A tryptophan sits in a loop on the surface of a thermonuclease family protein from Bosea, our target. The site it belongs to also includes a tyrosine and a leucine on a helix, several acidic side chains and a pair of arginines, so a binder meets both greasy and charged surfaces here.

Target sequence: MDPLNSSRNFLFGAAVLLFCPAVSSAQSYEFRPGQAVAIDGDTLRIGSQRIRLSAMDAPELSQVCRSDAGKATLCGRDSRDALAKLIREGVRCMVETHDRYGREVATCTNAAGLDIGREMIRQGWAVPYWRYGGARYSKAYDEALAADVGMHAGTFIDPEQWRRGERW

The starting design is a helical minibinder of 70 residues: DEEEDRRNSKLAAEIQKLYRKIVKLGAKPEGVFERKGEIARSPSGKEEAYRALRARLERELAEAERRARQ

The binder's first helix runs from target E160, Q161 and R164 to the patch around Y141 and L145, while its second helix lies against A135 and the loop tryptophan, W130. Throughout, residue numbers above 100 belong to the target.

Each step mutates the best design so far, called the reference, and is compared with it. All structures and outcomes come from computer modelling, and none has been confirmed by experiment.

## Step 1: R20→Y

Replacing R20 in the binder's first helix with tyrosine is predicted to be strongly deleterious. The arginine lies against target Y141 and L145, hydrogen bonds to Y141 and forms a salt bridge with D158. With tyrosine, the binder can no longer be placed reliably. An aromatic ring offers packing surface, but it lacks arginine's positive charge and flexible reach, which probably matter here.

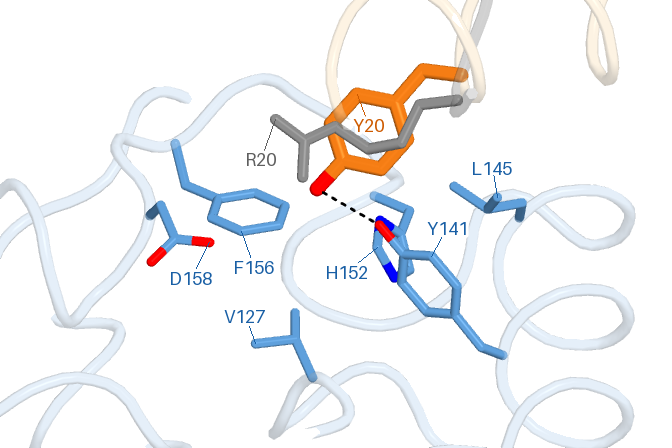
R20→Y among target residues including Y141, L145 and D158, with the old side chain in gray, the new one in orange and the target's residues in blue. Each close-up shows one of several predicted models, with close polar atoms joined by dashes; a bond that most other predictions lack is treated as absent in the text.

## Step 2: S42→A

The modelled interaction gets much weaker with S42→A. This serine sits in a binder loop and has no lasting contact with the target, yet the alanine variant finds no convincing binding position. The contacts do not explain the loss, though a serine hydroxyl can help hold a loop in shape.

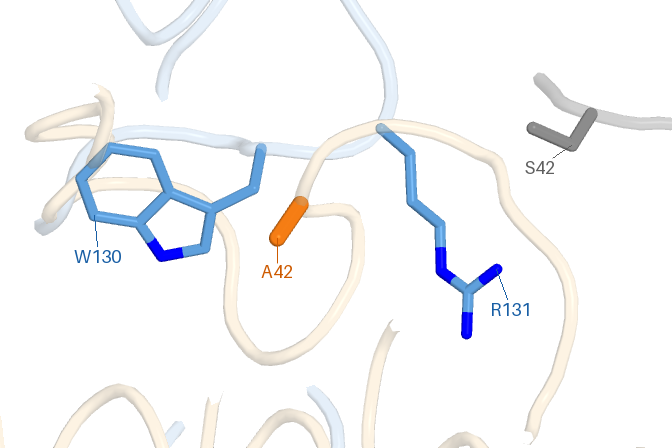
S42→A, laid onto the reference pose, with target W130 and R131.

## Step 3: Q16→L and F33→H

Together, Q16→L in the first helix and F33→H in the second give much lower predicted affinity. Binder Q16 grazes target V127, W130, Y141 and D158, whereas leucine only brushes D158. Binder F33 nestles among W130, A135, S138 and Y141. Histidine stays against W130 and Y141 and adds a hydrogen bond to W130, but loses A135 and S138.

Elsewhere, binder R20 loses its hydrogen bond to Y141, and E34 comes away from A135. A smaller, more polar ring may fill this spot poorly, but the effects of the two mutations cannot be separated.

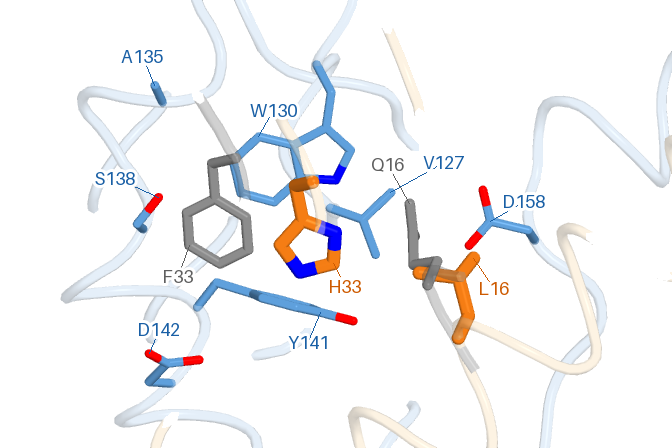
Q16→L and F33→H with target residues including W130, A135, S138, Y141 and D158.

## Step 4: R41→Y

R41→Y, in the binder's second helix, is predicted to be highly deleterious. The arginine only skims target R131, and removing a positive charge near another might seem helpful. With tyrosine, however, the arrangement of the complex becomes uncertain. Such a faint original contact does not account for so large a loss.

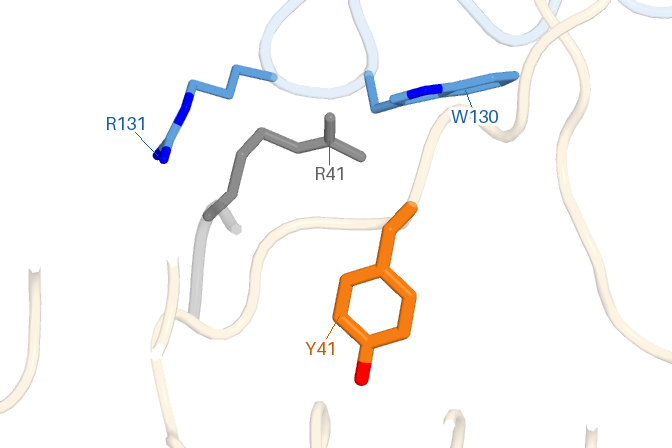
R41→Y, superimposed on the reference pose, near target W130 and R131.

## Step 5: S44→E

Predicted affinity is higher with S44→E, and this variant becomes the reference. Neither serine nor glutamate makes a persistent target contact from this binder loop, and the only change at the interface is that binder F33 no longer rests on target W130. The benefit may be indirect, perhaps through the way the new charge steadies the binder's own fold.

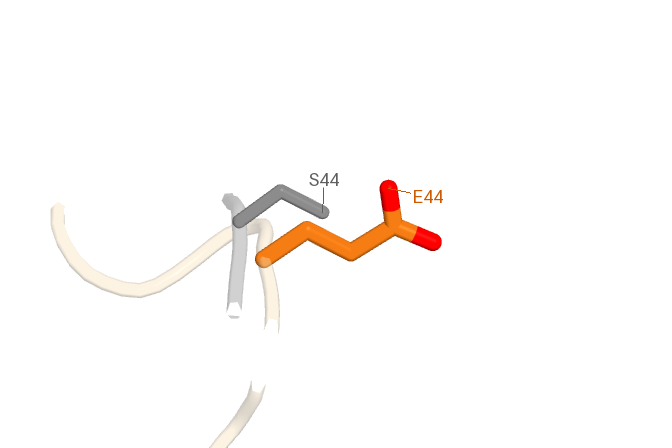
S44→E in a binder loop, with no target residue close enough to be drawn.

## Step 6: K24→Q and K28→L

When K24→Q and K28→L are made together, the modelled interaction gets far weaker. Binder K24, on the first helix, forms a salt bridge with target D148 and a hydrogen bond to the backbone of H152. K28, in the following loop, pairs with target D142. Without these lysines the binder has no dependable placement. Neutral side chains cannot replace salt bridges, which is a likely cause, although either mutation could be responsible.

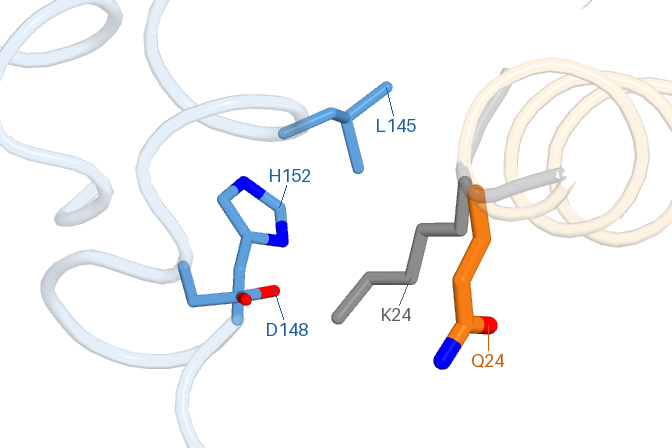
K24→Q, laid onto the reference pose, with target L145, D148 and H152.

## Step 7: Y19→F

Y19→F removes a hydroxyl from the binder's first helix, and predicted affinity is much lower. The tyrosine presses against target Y141, D142 and L145 and hydrogen bonds to D142. Phenylalanine keeps the ring, yet no well-defined complex emerges. This suggests that the hydroxyl and its bond to the aspartate help fix the helix on the target.

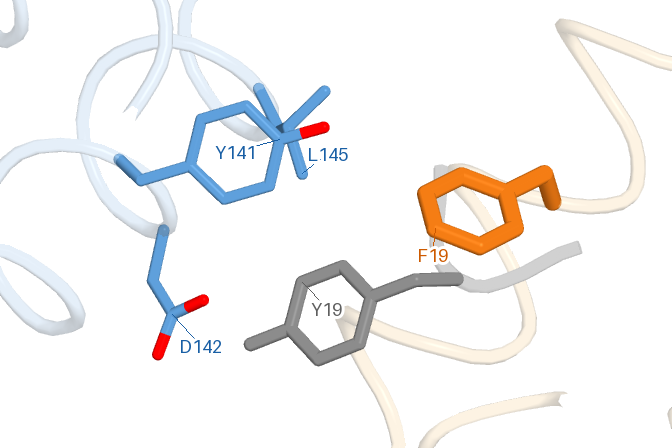
Y19→F beside target Y141, D142 and L145.

## Step 8: R6→I

Near the start of the first helix, R6→I is predicted to be strongly deleterious. Binder R6 lies close to target R164, where the like charges should repel. Isoleucine removes that pairing and makes only glancing contact with R164, while binder R20 loses the packing it has against target F156 in the reference. These small changes hardly explain the result, but they show that an awkward-looking charge is not always safe to remove.

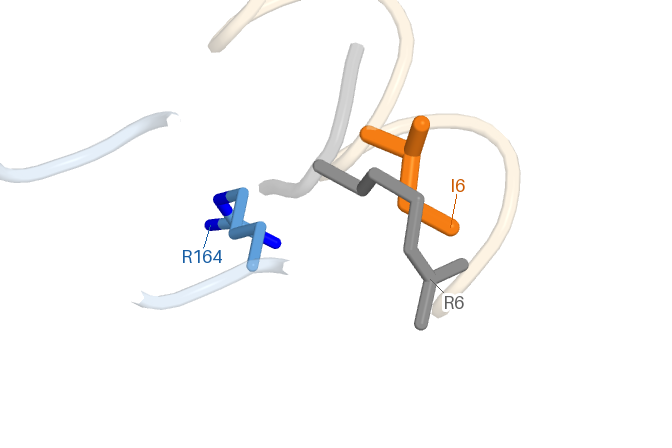
R6→I next to target R164.

## Step 9: K10→A

Trimming binder K10 to alanine makes the modelled interaction much weaker. The lysine, also on the first helix, just brushes target Q161, but the variant cannot be docked with any confidence. Direct contacts offer little explanation. One possibility is that positive charge on this helix helps at a distance, given the acidic residues of the site.

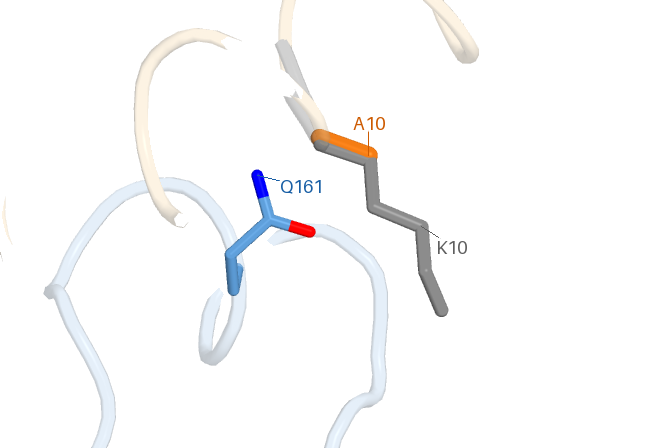
K10→A, overlaid on the reference pose, with target Q161.

## Step 10: A12→L

With A12→L in the first helix, predicted affinity is lower. Both alanine and leucine sit against target W130, and in the variant binder A40 also reaches that ring. However, binder S9 loses its hydrogen bonds to target E160 and R164, and R20 stops packing against Y141. The larger side chain may nudge the helix away from its other partners.

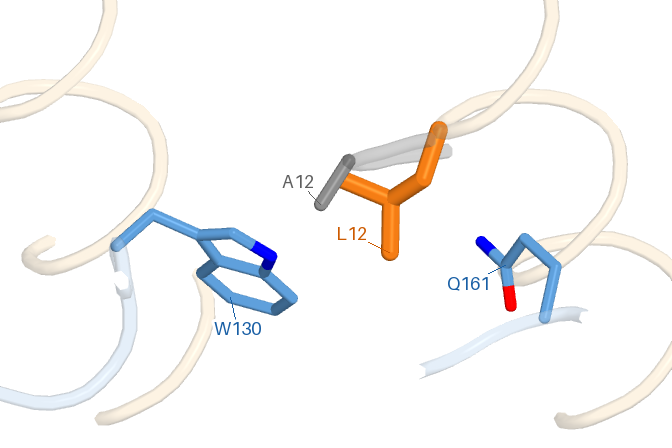
A12→L with target W130 and Q161.

## Step 11: E14→Q

E14→Q is predicted to be beneficial, and it joins S44→E in the reference. Position 14 is on the binder's first helix and has no stable target contact in either form. Nearby, binder Q16 gains a hydrogen bond to the backbone of target P128, while S9 loses its packing against R164. Removing a negative charge may suit the acidic site, or it may let the helix settle a little differently.

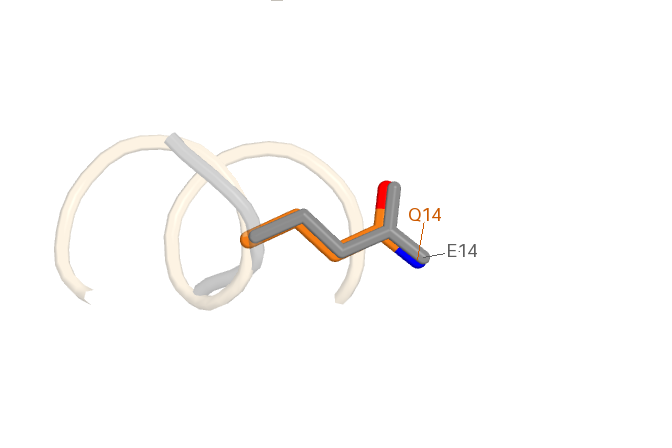
E14→Q on the binder's first helix, with no target residue near enough to show.

## Step 12: S9→L and A12→F

The modelled interaction gets far weaker when S9→L is combined with A12→F. Binder S9 hydrogen bonds to target E160, Q161 and R164, and A12 tucks against W130. With both enlarged, the binder's position is no longer well determined. Leucine has no hydroxyl to offer the polar cluster, and phenylalanine may crowd the tryptophan. Crowding would agree with step 10, though neither mutation is tested alone.

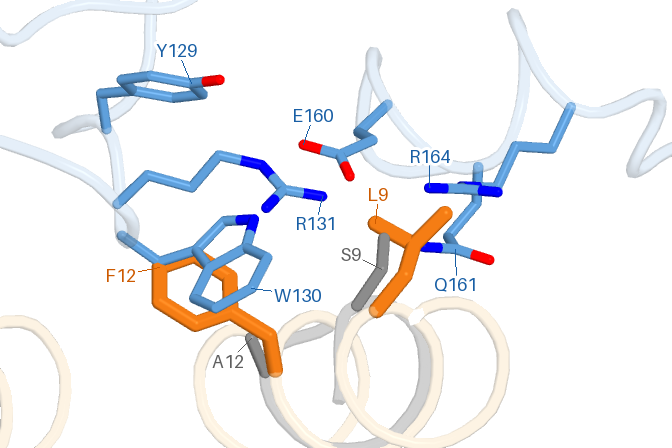
S9→L and A12→F, laid onto the reference pose, with target residues including W130, E160, Q161 and R164.

## Step 13: R20→K and R41→M

The pair R20→K and R41→M is predicted to be highly deleterious. Lysine at binder position 20 still touches target L145, but gives up Y141, F156 and D158. It turns to D148 and the H152 backbone, and binder K24 loses its own bond to H152. Methionine at position 41 leans on target R131 and E160, where the arginine has no consistent contact.

The binder shifts, and the hydrogen bonds from S9 to target R164 and from Q16 to P128 disappear. Positive charge alone may be insufficient at position 20, but position 41 also proves sensitive in step 4, so the cause stays open.

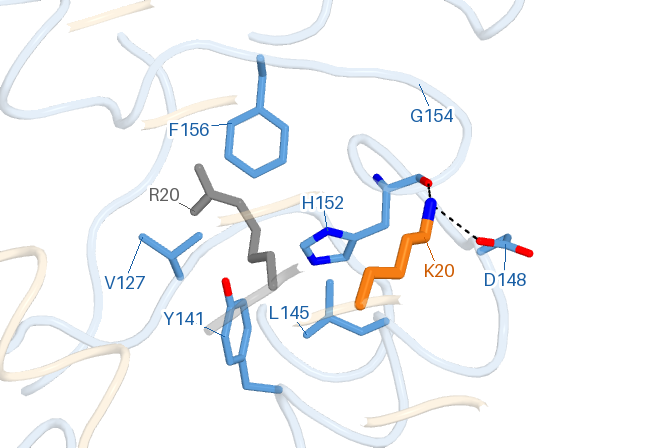
R20→K among target residues including Y141, L145, D148, H152 and F156.

## Step 14: V23→Y

Predicted affinity is far lower with V23→Y in the first helix. The binder's valine rests on target L145, whereas tyrosine lies against D142 and A146. Binder D5 moves away from the like charge of E160, but Q16 and K24 lose their hydrogen bonds to the target backbone. The ring is probably too large for a spot where valine makes a compact hydrophobic contact.

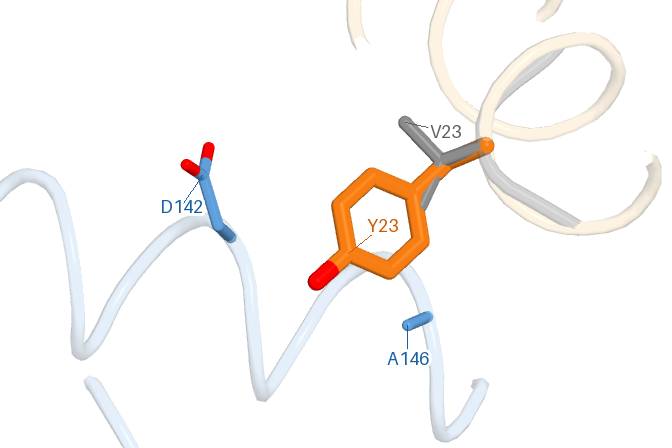
V23→Y with target D142 and A146, the old binder laid onto the new pose.

## Step 15: K36→M and Y50→F

With K36→M in the second helix and Y50→F in the third, the modelled interaction gets stronger, and both mutations enter the reference. Both binder positions contact target W130 before and after. Shedding a charge and a hydroxyl gives the tryptophan more hydrophobic neighbours, a plausible reason for the gain, though neither mutation can be credited alone.

Elsewhere, binder S9 packs against target R164 again and V23 against D142, while R6 comes close to R164 and F33 loses touch with S138.

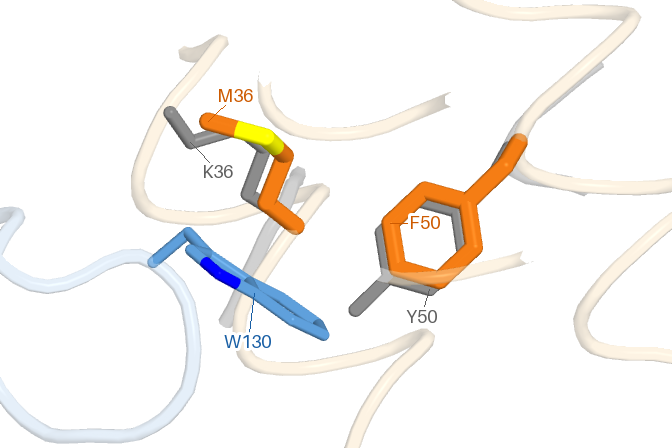
K36→M and Y50→F around target W130.

## Step 16: Q16→E

Q16→E is predicted to be roughly neutral, so the reference stays as it is. The binder's glutamine hydrogen bonds to the backbone of target P128. Glutamate loses that bond and puts a negative charge near D158. Both changes look unfavorable, and the contacts do not reveal why they are tolerated.

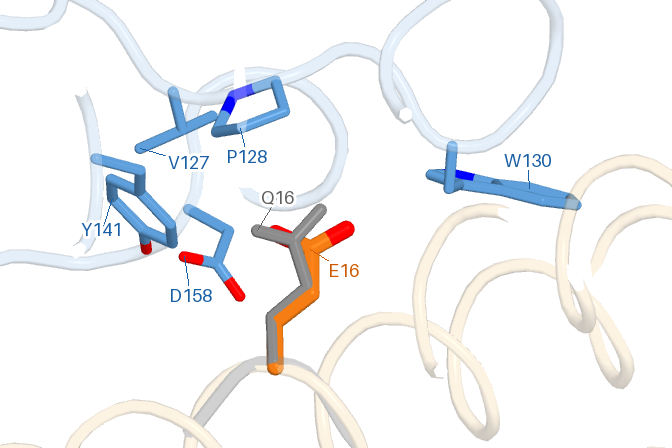
Q16→E with target V127, P128, W130, Y141 and D158.

## The resulting design

The best design overall is the one from step 15, carrying E14→Q, K36→M, S44→E and Y50→F. Its predicted affinity is much higher than that of the starting design, and its interface is modelled with confidence.

Final sequence: DEEEDRRNSKLAAQIQKLYRKIVKLGAKPEGVFERMGEIARSPEGKEEAFRALRARLERELAEAERRARQ

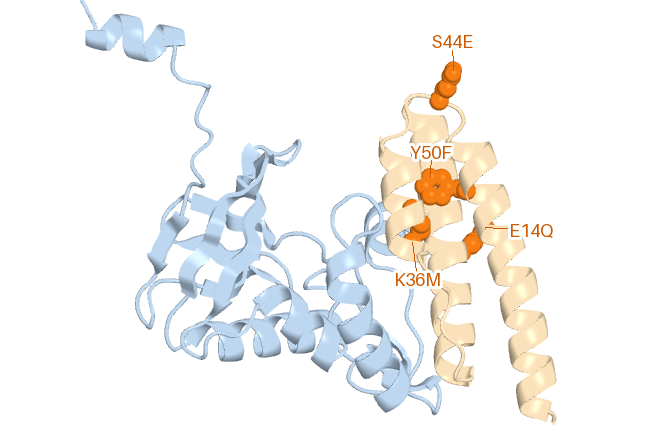
The whole final complex, with the target in pale blue, the binder in pale orange and the side chains that differ from the start as orange spheres.

## What this target wants

The predictions favor a first helix that combines packing with polar bonds around target Y141 and L145. That means a tyrosine at binder position 19, with its hydroxyl on D142, an arginine at 20 reaching Y141, F156 and D158, and a compact hydrophobic residue at 23. Lysines at 24 and 28, tested only as a pair, match target D148 and D142. Earlier in the helix, the favored residues are small: serine at 9 for the polar cluster of E160, Q161 and R164, and alanine at 12 against W130.

Around target W130, the predictions favor nonpolar company, supplied by binder M36 and F50 alongside A12 and A40. Next to them, F33 covers target P128, A135 and Y141. Binder position 16 accepts glutamine or glutamate, and away from the interface, glutamine at 14 and glutamate at 44 are each predicted to help.

The modelled results argue against adding bulk at binder positions 12 and 23, removing the Y19 hydroxyl or stripping positive residues from the first helix. They also advise care with R6, K10, R41 and S42, where the replacements tried sharply lower predicted affinity even though the original residues make little or no favorable contact with the target.